The target was a DUF2511 domain-containing protein from Streptomycetaceae, possibly a single domain of it.

Target sequence: MAGHYDTDPRTVFKQEFTTWPFTVSSGRIRCALGKAVTFSANGQEYALNGLAKGQGYPEIDPIWRDDPNLGNGLKVDISEVLNAALAMCP

Starting nanobody, numbered sequentially along the chain: QVQLVESGGGLVQAGGSLRLSCAASGYPISTLVVGWFRQAPGKEREGVAAMYVFFDLTLYADSVKGRFTISRDKGKNTVYLQMDSLKPEDTATYYCAAKLNTSPDPIFDQWGQGTQVTVSS

Predicted starting complex, target first:
Amino acid sequence: MAGHYDTDPRTVFKQEFTTWPFTVSSGRIRCALGKAVTFSANGQEYALNGLAKGQGYPEIDPIWRDDPNLGNGLKVDISEVLNAALAMCP
Amino acid sequence: QVQLVESGGGLVQAGGSLRLSCAASGYPISTLVVGWFRQAPGKEREGVAAMYVFFDLTLYADSVKGRFTISRDKGKNTVYLQMDSLKPEDTATYYCAAKLNTSPDPIFDQWGQGTQVTVSS
Repeated sequence: MAGHYDTDPRTVFKQEFTTWPFTVSSGRIRCALGKAVTFSANGQEYALNGLAKGQGYPEIDPIWRDDPNLGNGLKVDISEVLNAALAMCP
Repeated sequence: QVQLVESGGGLVQAGGSLRLSCAASGYPISTLVVGWFRQAPGKEREGVAAMYVFFDLTLYADSVKGRFTISRDKGKNTVYLQMDSLKPEDTATYYCAAKLNTSPDPIFDQWGQGTQVTVSS
């Protein structure tokens, strides 16, 4: 199967994105089986979508920054990273 | 362009429940990030919950975690906010808002007209 990319993560950096949602400055995005997408940092692989949550990857909340402009604990927009991770899927 | 219509607001006693609906037209909700916001009289609008619908990824304000649940029904092109254990401080006009999930701009640029929620003690 030419699309088995769950073994080939891509490193991404804060400066590559217009809106960077994480408390860390870099990490690895990966497409796992079934279009489950993940982000890894500090030895932990976090779920980026519901398919990844269903496969048992932990929620990304611990490293997802609060957005001070929205207040009350809502998070910085994660759309750019989600789409970059999905683009890795065959 | 997307059009959003909220419904389901009303008067409820503290401890009660309501379910808000945000019906979208013009775009499938799977192309949207949908947020719920609220504004009480004399206060600034604040975020309550959001859903990255395509990704099935949700988030909540700390003040509503465990009490409110955002969900969707793609067949009805609708996002819901289930509000349980309501408190008087949840009284506000509730708005749904959306942006395209492919937009790099974090701003929600489409807004509904709002629906009133009043929680009596």

The structures and outcomes described here are unverified predictions from a structural model, and none was measured.

The first mutant carried the CDR2 edits Y52L and L59S. In the starting design, which served as the initial template, Y52 lay against target W64, I78, S79 and L82 and hydrogen-bonded to D77 and the I78 backbone, while L59 touched W64, L74 and K75. On evaluation, the mutant was predicted to bind far more weakly and was discarded. No reliable complex emerged. Leucine cannot make tyrosine's hydrogen bonds and serine offers little nonpolar surface, so either edit could have been responsible.

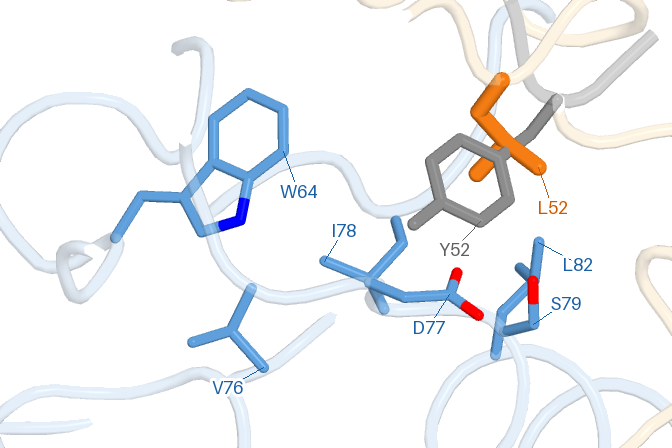
Y52L among target W64, D77, I78, S79 and L82, with the old side chain gray, the new one orange and target residues blue. Each close-up shows one of several predicted models, with close polar atoms joined by dashes; the description keeps to bonds found in a majority of the models.

A50R and F55V were next introduced into CDR2. A50 had no stable contact, whereas F55 touched target N49, L82, N83 and L86 and shared a backbone hydrogen bond with G50. The net result was improved predicted binding, and this mutant became the template. R50 hydrogen-bonded to the target's K75 backbone, and V55 kept all of phenylalanine's contacts except N83. Binder F54, A61 and D62 also gained contacts with L82, L74 and N72, respectively. The new bond or a closer fit around valine may have helped.

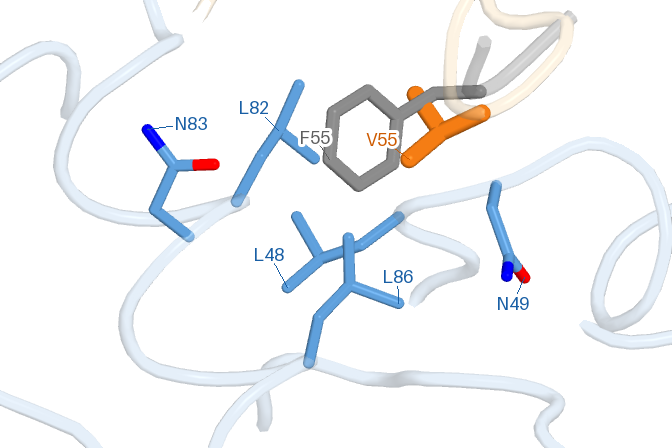
F55V beside target N49, L82, N83 and L86.

The following mutant combined F54L and V55R. F54 had rested on L82 and L86 of a target helix, and V55 on those leucines and N49. Grafting these edits onto the template greatly loosened its predicted grip, and they were dropped. The model could not place the mutant with confidence. A long, charged arginine was plausibly ill suited to the leucine surface, although F54L was not tested separately.

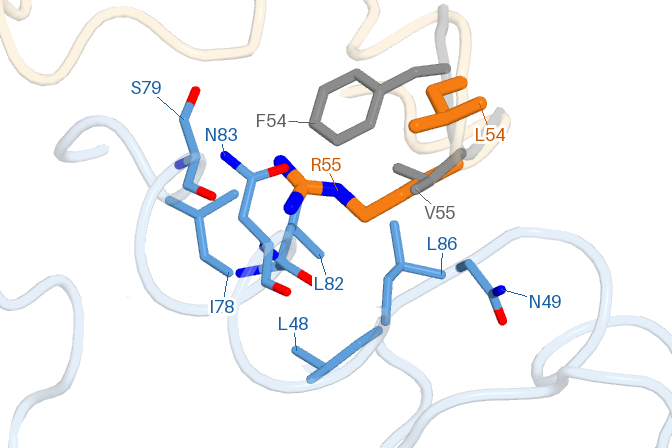
V55R and F54L, overlaid on the template's pose, near target N49, L82 and L86.

V33R, D56I and P104I altered one residue in each CDR. V33 and D56 had only grazed target S79 and G50, respectively, while P104 lay against E80 and made a backbone hydrogen bond to T19. The predicted effect on binding was strongly unfavorable, and the template was retained. No dependable pose was obtained, so contacts could not explain the loss, though arginine may have been too long for position 33.

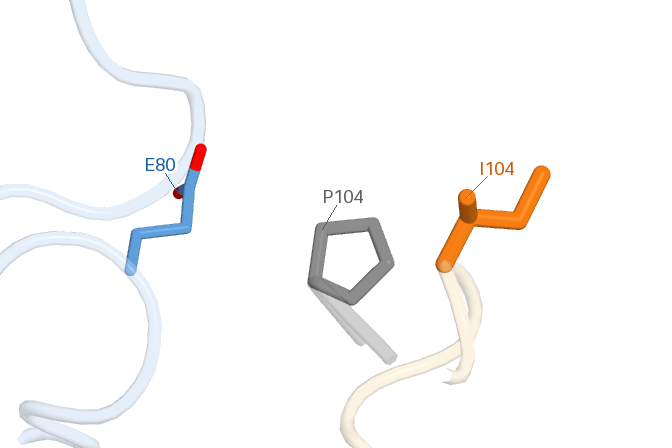
P104I, overlaid on the template's pose, beside target E80.

In CDR3, N101R was paired with P104V. N101 had hydrogen-bonded to target N83 through its backbone, and P104 had engaged T19 and E80. The pair was predicted to enhance affinity, and the mutant became the template. R101 kept the backbone bond and added a second hydrogen bond to N83, while V104 stayed against E80 but lost the T19 bond. Arginine's reach and hydrogen-bond donors offered a likely explanation, though neither edit was isolated.

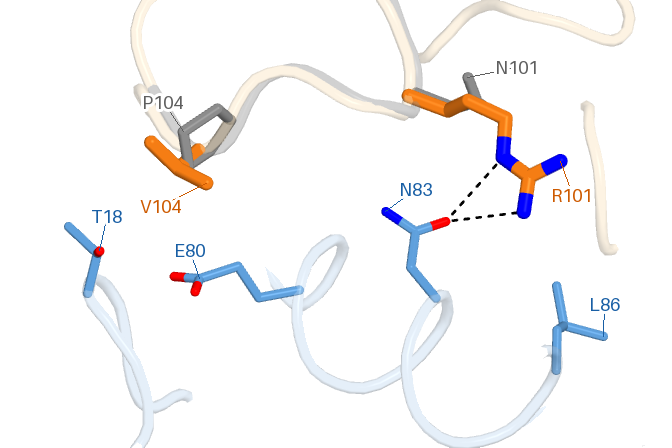
P104V and N101R with target T18, E80, N83 and L86.

Two aromatic residues of CDR2 were then exchanged through Y52F and F54W. Y52 had hydrogen-bonded to target D77 and I78 while packing against nearby residues, and F54 had touched L82 and L86. When evaluated, the mutant was predicted to bind much more weakly than the template and was set aside. Its placement was uncertain. Phenylalanine lacks the hydroxyl that probably anchored Y52, and the larger tryptophan may also have crowded the helix.

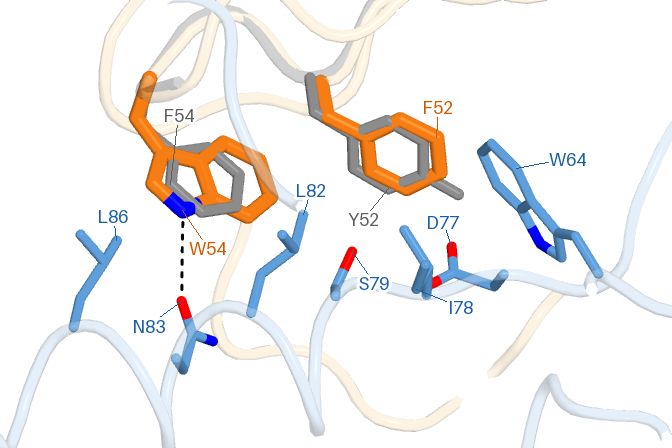
Y52F and F54W near target D77, I78, L82 and L86.

The next edits were T31D in CDR1, L57F in CDR2 and D105N in CDR3. T31 had no lasting contact, L57 touched target W64 and L82, and D105 brushed D77. Overall, predicted binding was poorer, and the template was unchanged. F57 gave up L82 but spread across L48, N49, K53, I60 and W64, while positions 31 and 105 remained peripheral. These contacts did not explain the decline, which might have arisen from the two changes in charge.

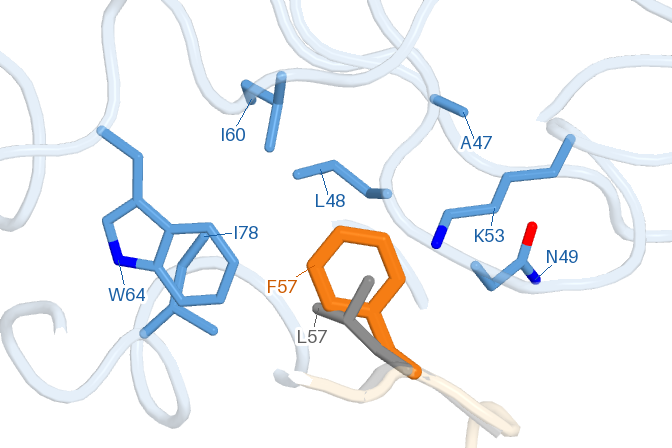
L57F among target L48, N49, K53, I60 and W64.

The reversion R50A was combined with T102R in CDR3. R50 had hydrogen-bonded to the target's K75 backbone, and T102 had made only glancing contact with N83. Adding these edits to the template sharply weakened its modelled hold, so neither was kept. Neither new residue engaged the target steadily. In the framework, A61 lost its contact with L74 and S63 its hydrogen bond to N72, although G47 gained a backbone bond to N72. Shrinking position 50 may have left the adjacent target loop poorly supported.

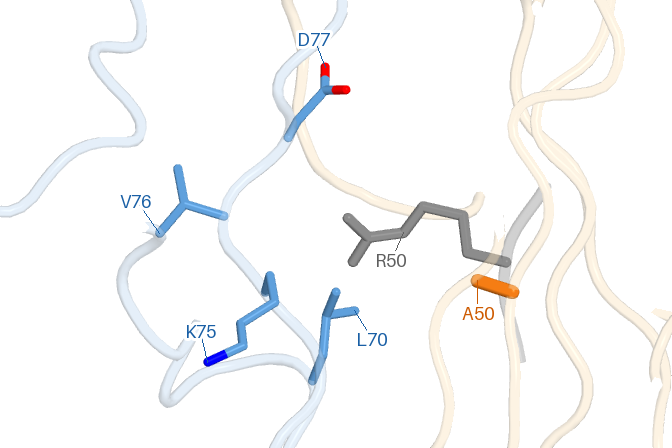
R50A beside target L70, K75, V76 and D77.

Another mutant joined V55Y with the CDR3 edit K99S. V55 had sat against target N49, L82 and L86, and K99 had formed a salt bridge with D77. The computed effect on binding was highly unfavorable, and the mutant was discarded. It yielded no trustworthy complex. Serine could not replace the salt bridge, which was one likely cause. Since phenylalanine had fitted at position 55, any further harm from tyrosine may have come from its hydroxyl.

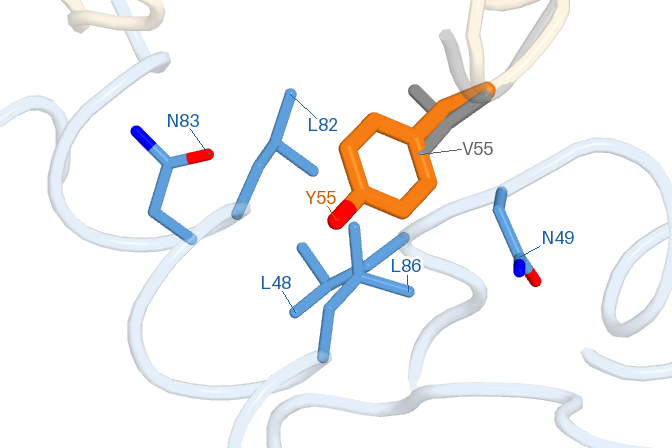
V55Y, overlaid on the template's pose, near target N49, L82 and L86.

Y52F was then tested alongside L59I. Y52 had supplied hydrogen bonds to target D77 and I78, and L59 had touched W64, L74 and K75. This combination was classed as strongly affinity-reducing in the predictions and was not carried forward. F52 still lay against W64, D77, I78 and L82 but made neither hydrogen bond. I59 lost L74, while binder F54 gained S79. The ring alone was apparently insufficient at position 52, although isoleucine's different branching could have contributed.

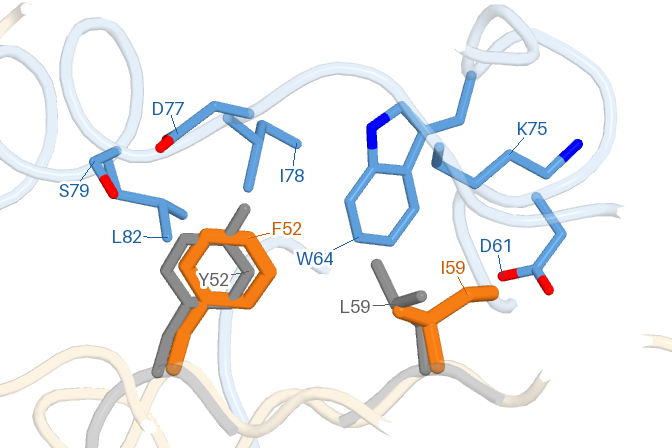
Y52F and L59I with target W64, K75, D77, I78 and L82.

F54L and L57Y were introduced with the reversion R101N. F54 had contacted target L82 and L86, L57 had contacted W64 and L82, and R101 had bonded twice to N83. The evaluation predicted weaker binding, so the template stood. Y57 reached L48, N49, K53, W64 and I78, but L54 disengaged and N101 kept only the backbone bond. Binder Y52 lost W64, whereas G47 gained a bond to N72 and V104 engaged T18 and T19. The missing N83 bond was one possible cause among these mixed changes.

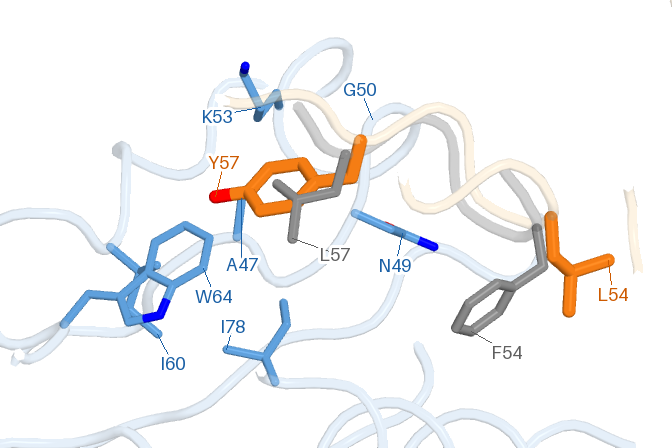
L57Y and F54L near target N49, K53, W64 and I78.

V33N, F54E and L57S each replaced a nonpolar residue with a polar one. V33 had skimmed target S79, F54 had touched L82 and L86, and L57 had touched W64 and L82. The outcome was far poorer predicted binding, and the edits were dropped. No convincing pose was found. Glutamate beside two leucines and serine beside a tryptophan probably matched these hydrophobic surfaces badly.

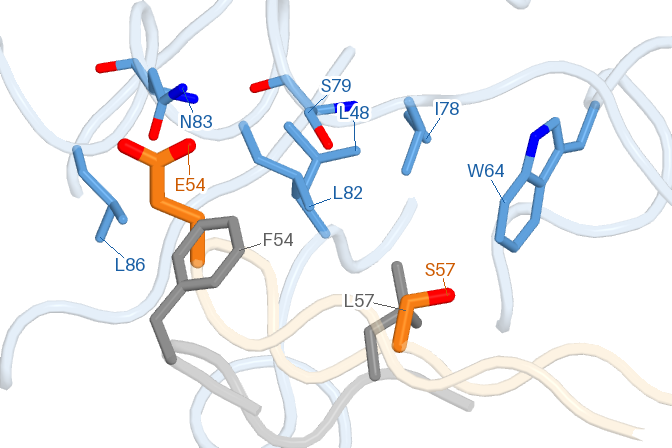
F54E and L57S, overlaid on the template's pose, near target W64, L82 and L86.

R50I, F54G and L57F all fell within CDR2. R50 had bonded to the target's K75 backbone, F54 had rested on L82 and L86, and L57 on W64 and L82. Grafting them onto the template tightened its predicted grip, and this mutant became the new template. F57 covered L48, N49, K53, W64 and I78, while I50 just reached L70 and G54 made no steady contact. Elsewhere, framework F37 met L70, K99 bonded to S79, V104 touched T18, and Y52 lost W64.

Neither the R50 bond nor the F54 ring was therefore indispensable. The broad packing of F57 may have helped, but L57F had also appeared in a mutant that fared worse, so any benefit seemed to depend on its partners. Glycine might have let the loop settle, and isoleucine might have preserved useful bulk at position 50.

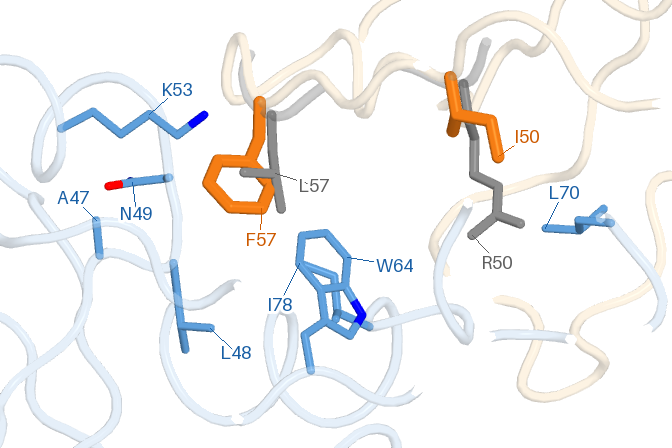
L57F and R50I with target L48, N49, K53, W64, L70 and I78.

In CDR3, T102R was paired with the reversion V104P. T102 had grazed target N83, and V104 had touched T18 and E80 and made a backbone bond to T19. The predicted effect on binding was roughly neutral, and the template was kept. R102 remained marginal, and P104 preserved the T19 and E80 contacts. This tolerance suggested, without proving it, that R50A had driven the earlier loss with T102R, and N101R the earlier gain with P104V.

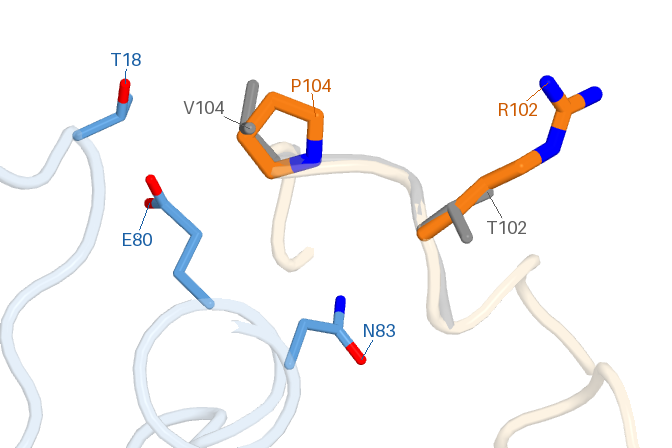
V104P and T102R near target T18, E80 and N83.

F57L and L59W redistributed bulk along CDR2. F57 had spanned target L48, N49, K53, W64 and I78, and L59 had touched W64, L74 and K75. The model marked the pair as strongly affinity-reducing, and it was rejected. L57 retained only L48 and I78. W59 added G73 and Y52 regained W64, but binder F37 lost L70, and A61 and D62 lost their packing and backbone bond, respectively, with N72. Tryptophan may have pushed that target loop off the framework while leucine underfilled the phenylalanine site.

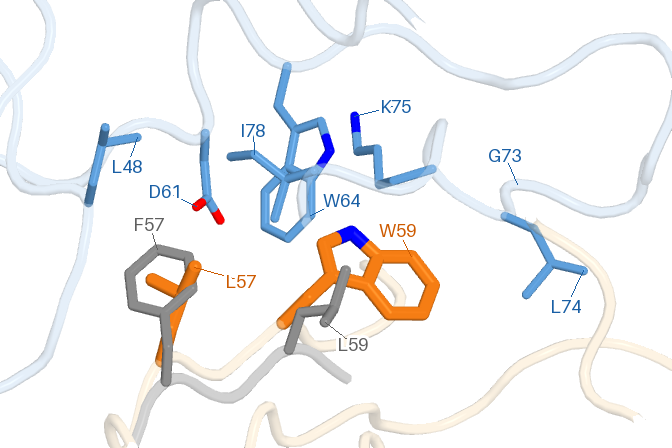
F57L and L59W with target L48, W64, G73, L74, K75 and I78.

T58I in CDR2 was combined with K99H. T58 had brushed target K53, while K99 had formed a salt bridge with D77 and a hydrogen bond with S79. Once evaluated, this mutant was expected to bind far more weakly and was not retained. I58 made no stable contact, and H99 kept only a hydrogen bond to D77. Binder Y52, V55 and L59 lost L82, L86 and L74, respectively, although Y52 gained packing on D77 and P106 on T19. Histidine, shorter and mostly uncharged, was probably a poor substitute for lysine.

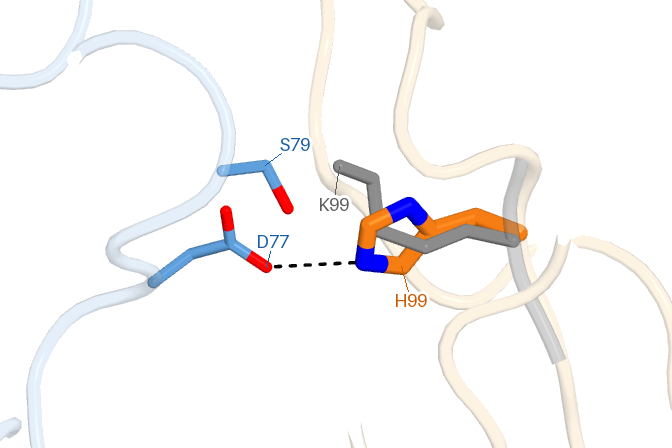
K99H beside target D77 and S79.

F57W was tested with R101N. F57 had covered the target surface from L48 to W64 and I78, and R101 had touched S79 and bonded twice to N83. On balance, predicted binding was much poorer, and the template remained. W57 held L48, N49 and W64 but lost K53 and I78, and N101 kept only its backbone bond. Binder Y52, V55 and L59 again lost L82, L86 and L74. The larger ring may have shifted CDR2, compounding the loss of arginine's contacts.

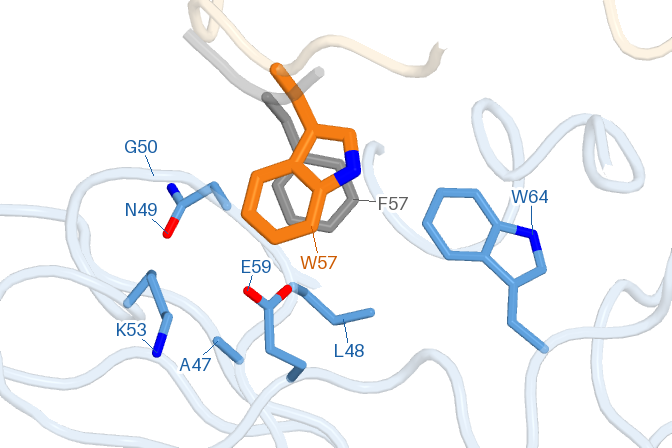
F57W among target L48, N49, K53 and W64.

The best design overall was the template formed by adding R50I, F54G and L57F. It differed from the start by A50I, F54G, F55V, L57F, N101R and P104V, had a confidently modelled interface, and was predicted to bind far better.

Final sequence: QVQLVESGGGLVQAGGSLRLSCAASGYPISTLVVGWFRQAPGKEREGVAIMYVGVDFTLYADSVKGRFTISRDKGKNTVYLQMDSLKPEDTATYYCAAKLRTSVDPIFDQWGQGTQVTVSS

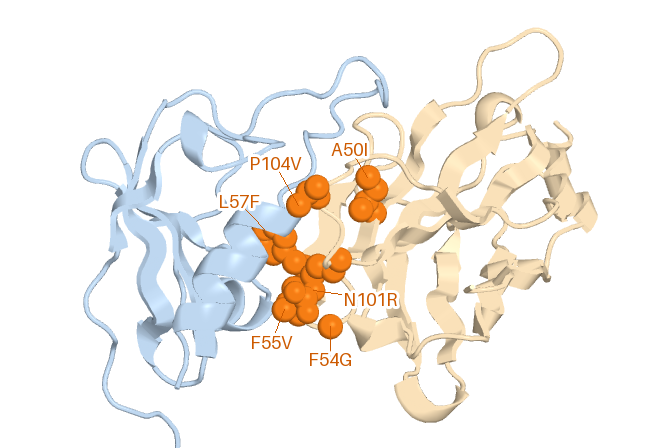
The whole final complex, with the target pale blue, the binder pale orange and side chains that differ from the start as orange spheres.

Although every mutant combined edits, the predictions consistently favored a polar anchor flanked by well-fitted hydrophobic residues. The anchor comprised binder Y52, hydrogen-bonded to target D77 and I78, and K99, paired with D77 and S79. Around it, they favored valine at 55 against L82 and L86, phenylalanine at 57 across L48, W64 and I78, and leucine at 59 against W64, L74 and K75. Arginine was preferred at 101 for bonding to N83, and framework F37, G47, A61 and D62 held the target's L70 to L74 loop. Position 50 appeared to suit a residue larger than alanine, while 54 accepted glycine, 102 threonine or arginine, and 104 valine or proline. The predictions argued against removing the Y52 hydroxyl or the K99 charge, placing charged or small polar residues on the hydrophobic surfaces, and enlarging position 57 or 59 to tryptophan.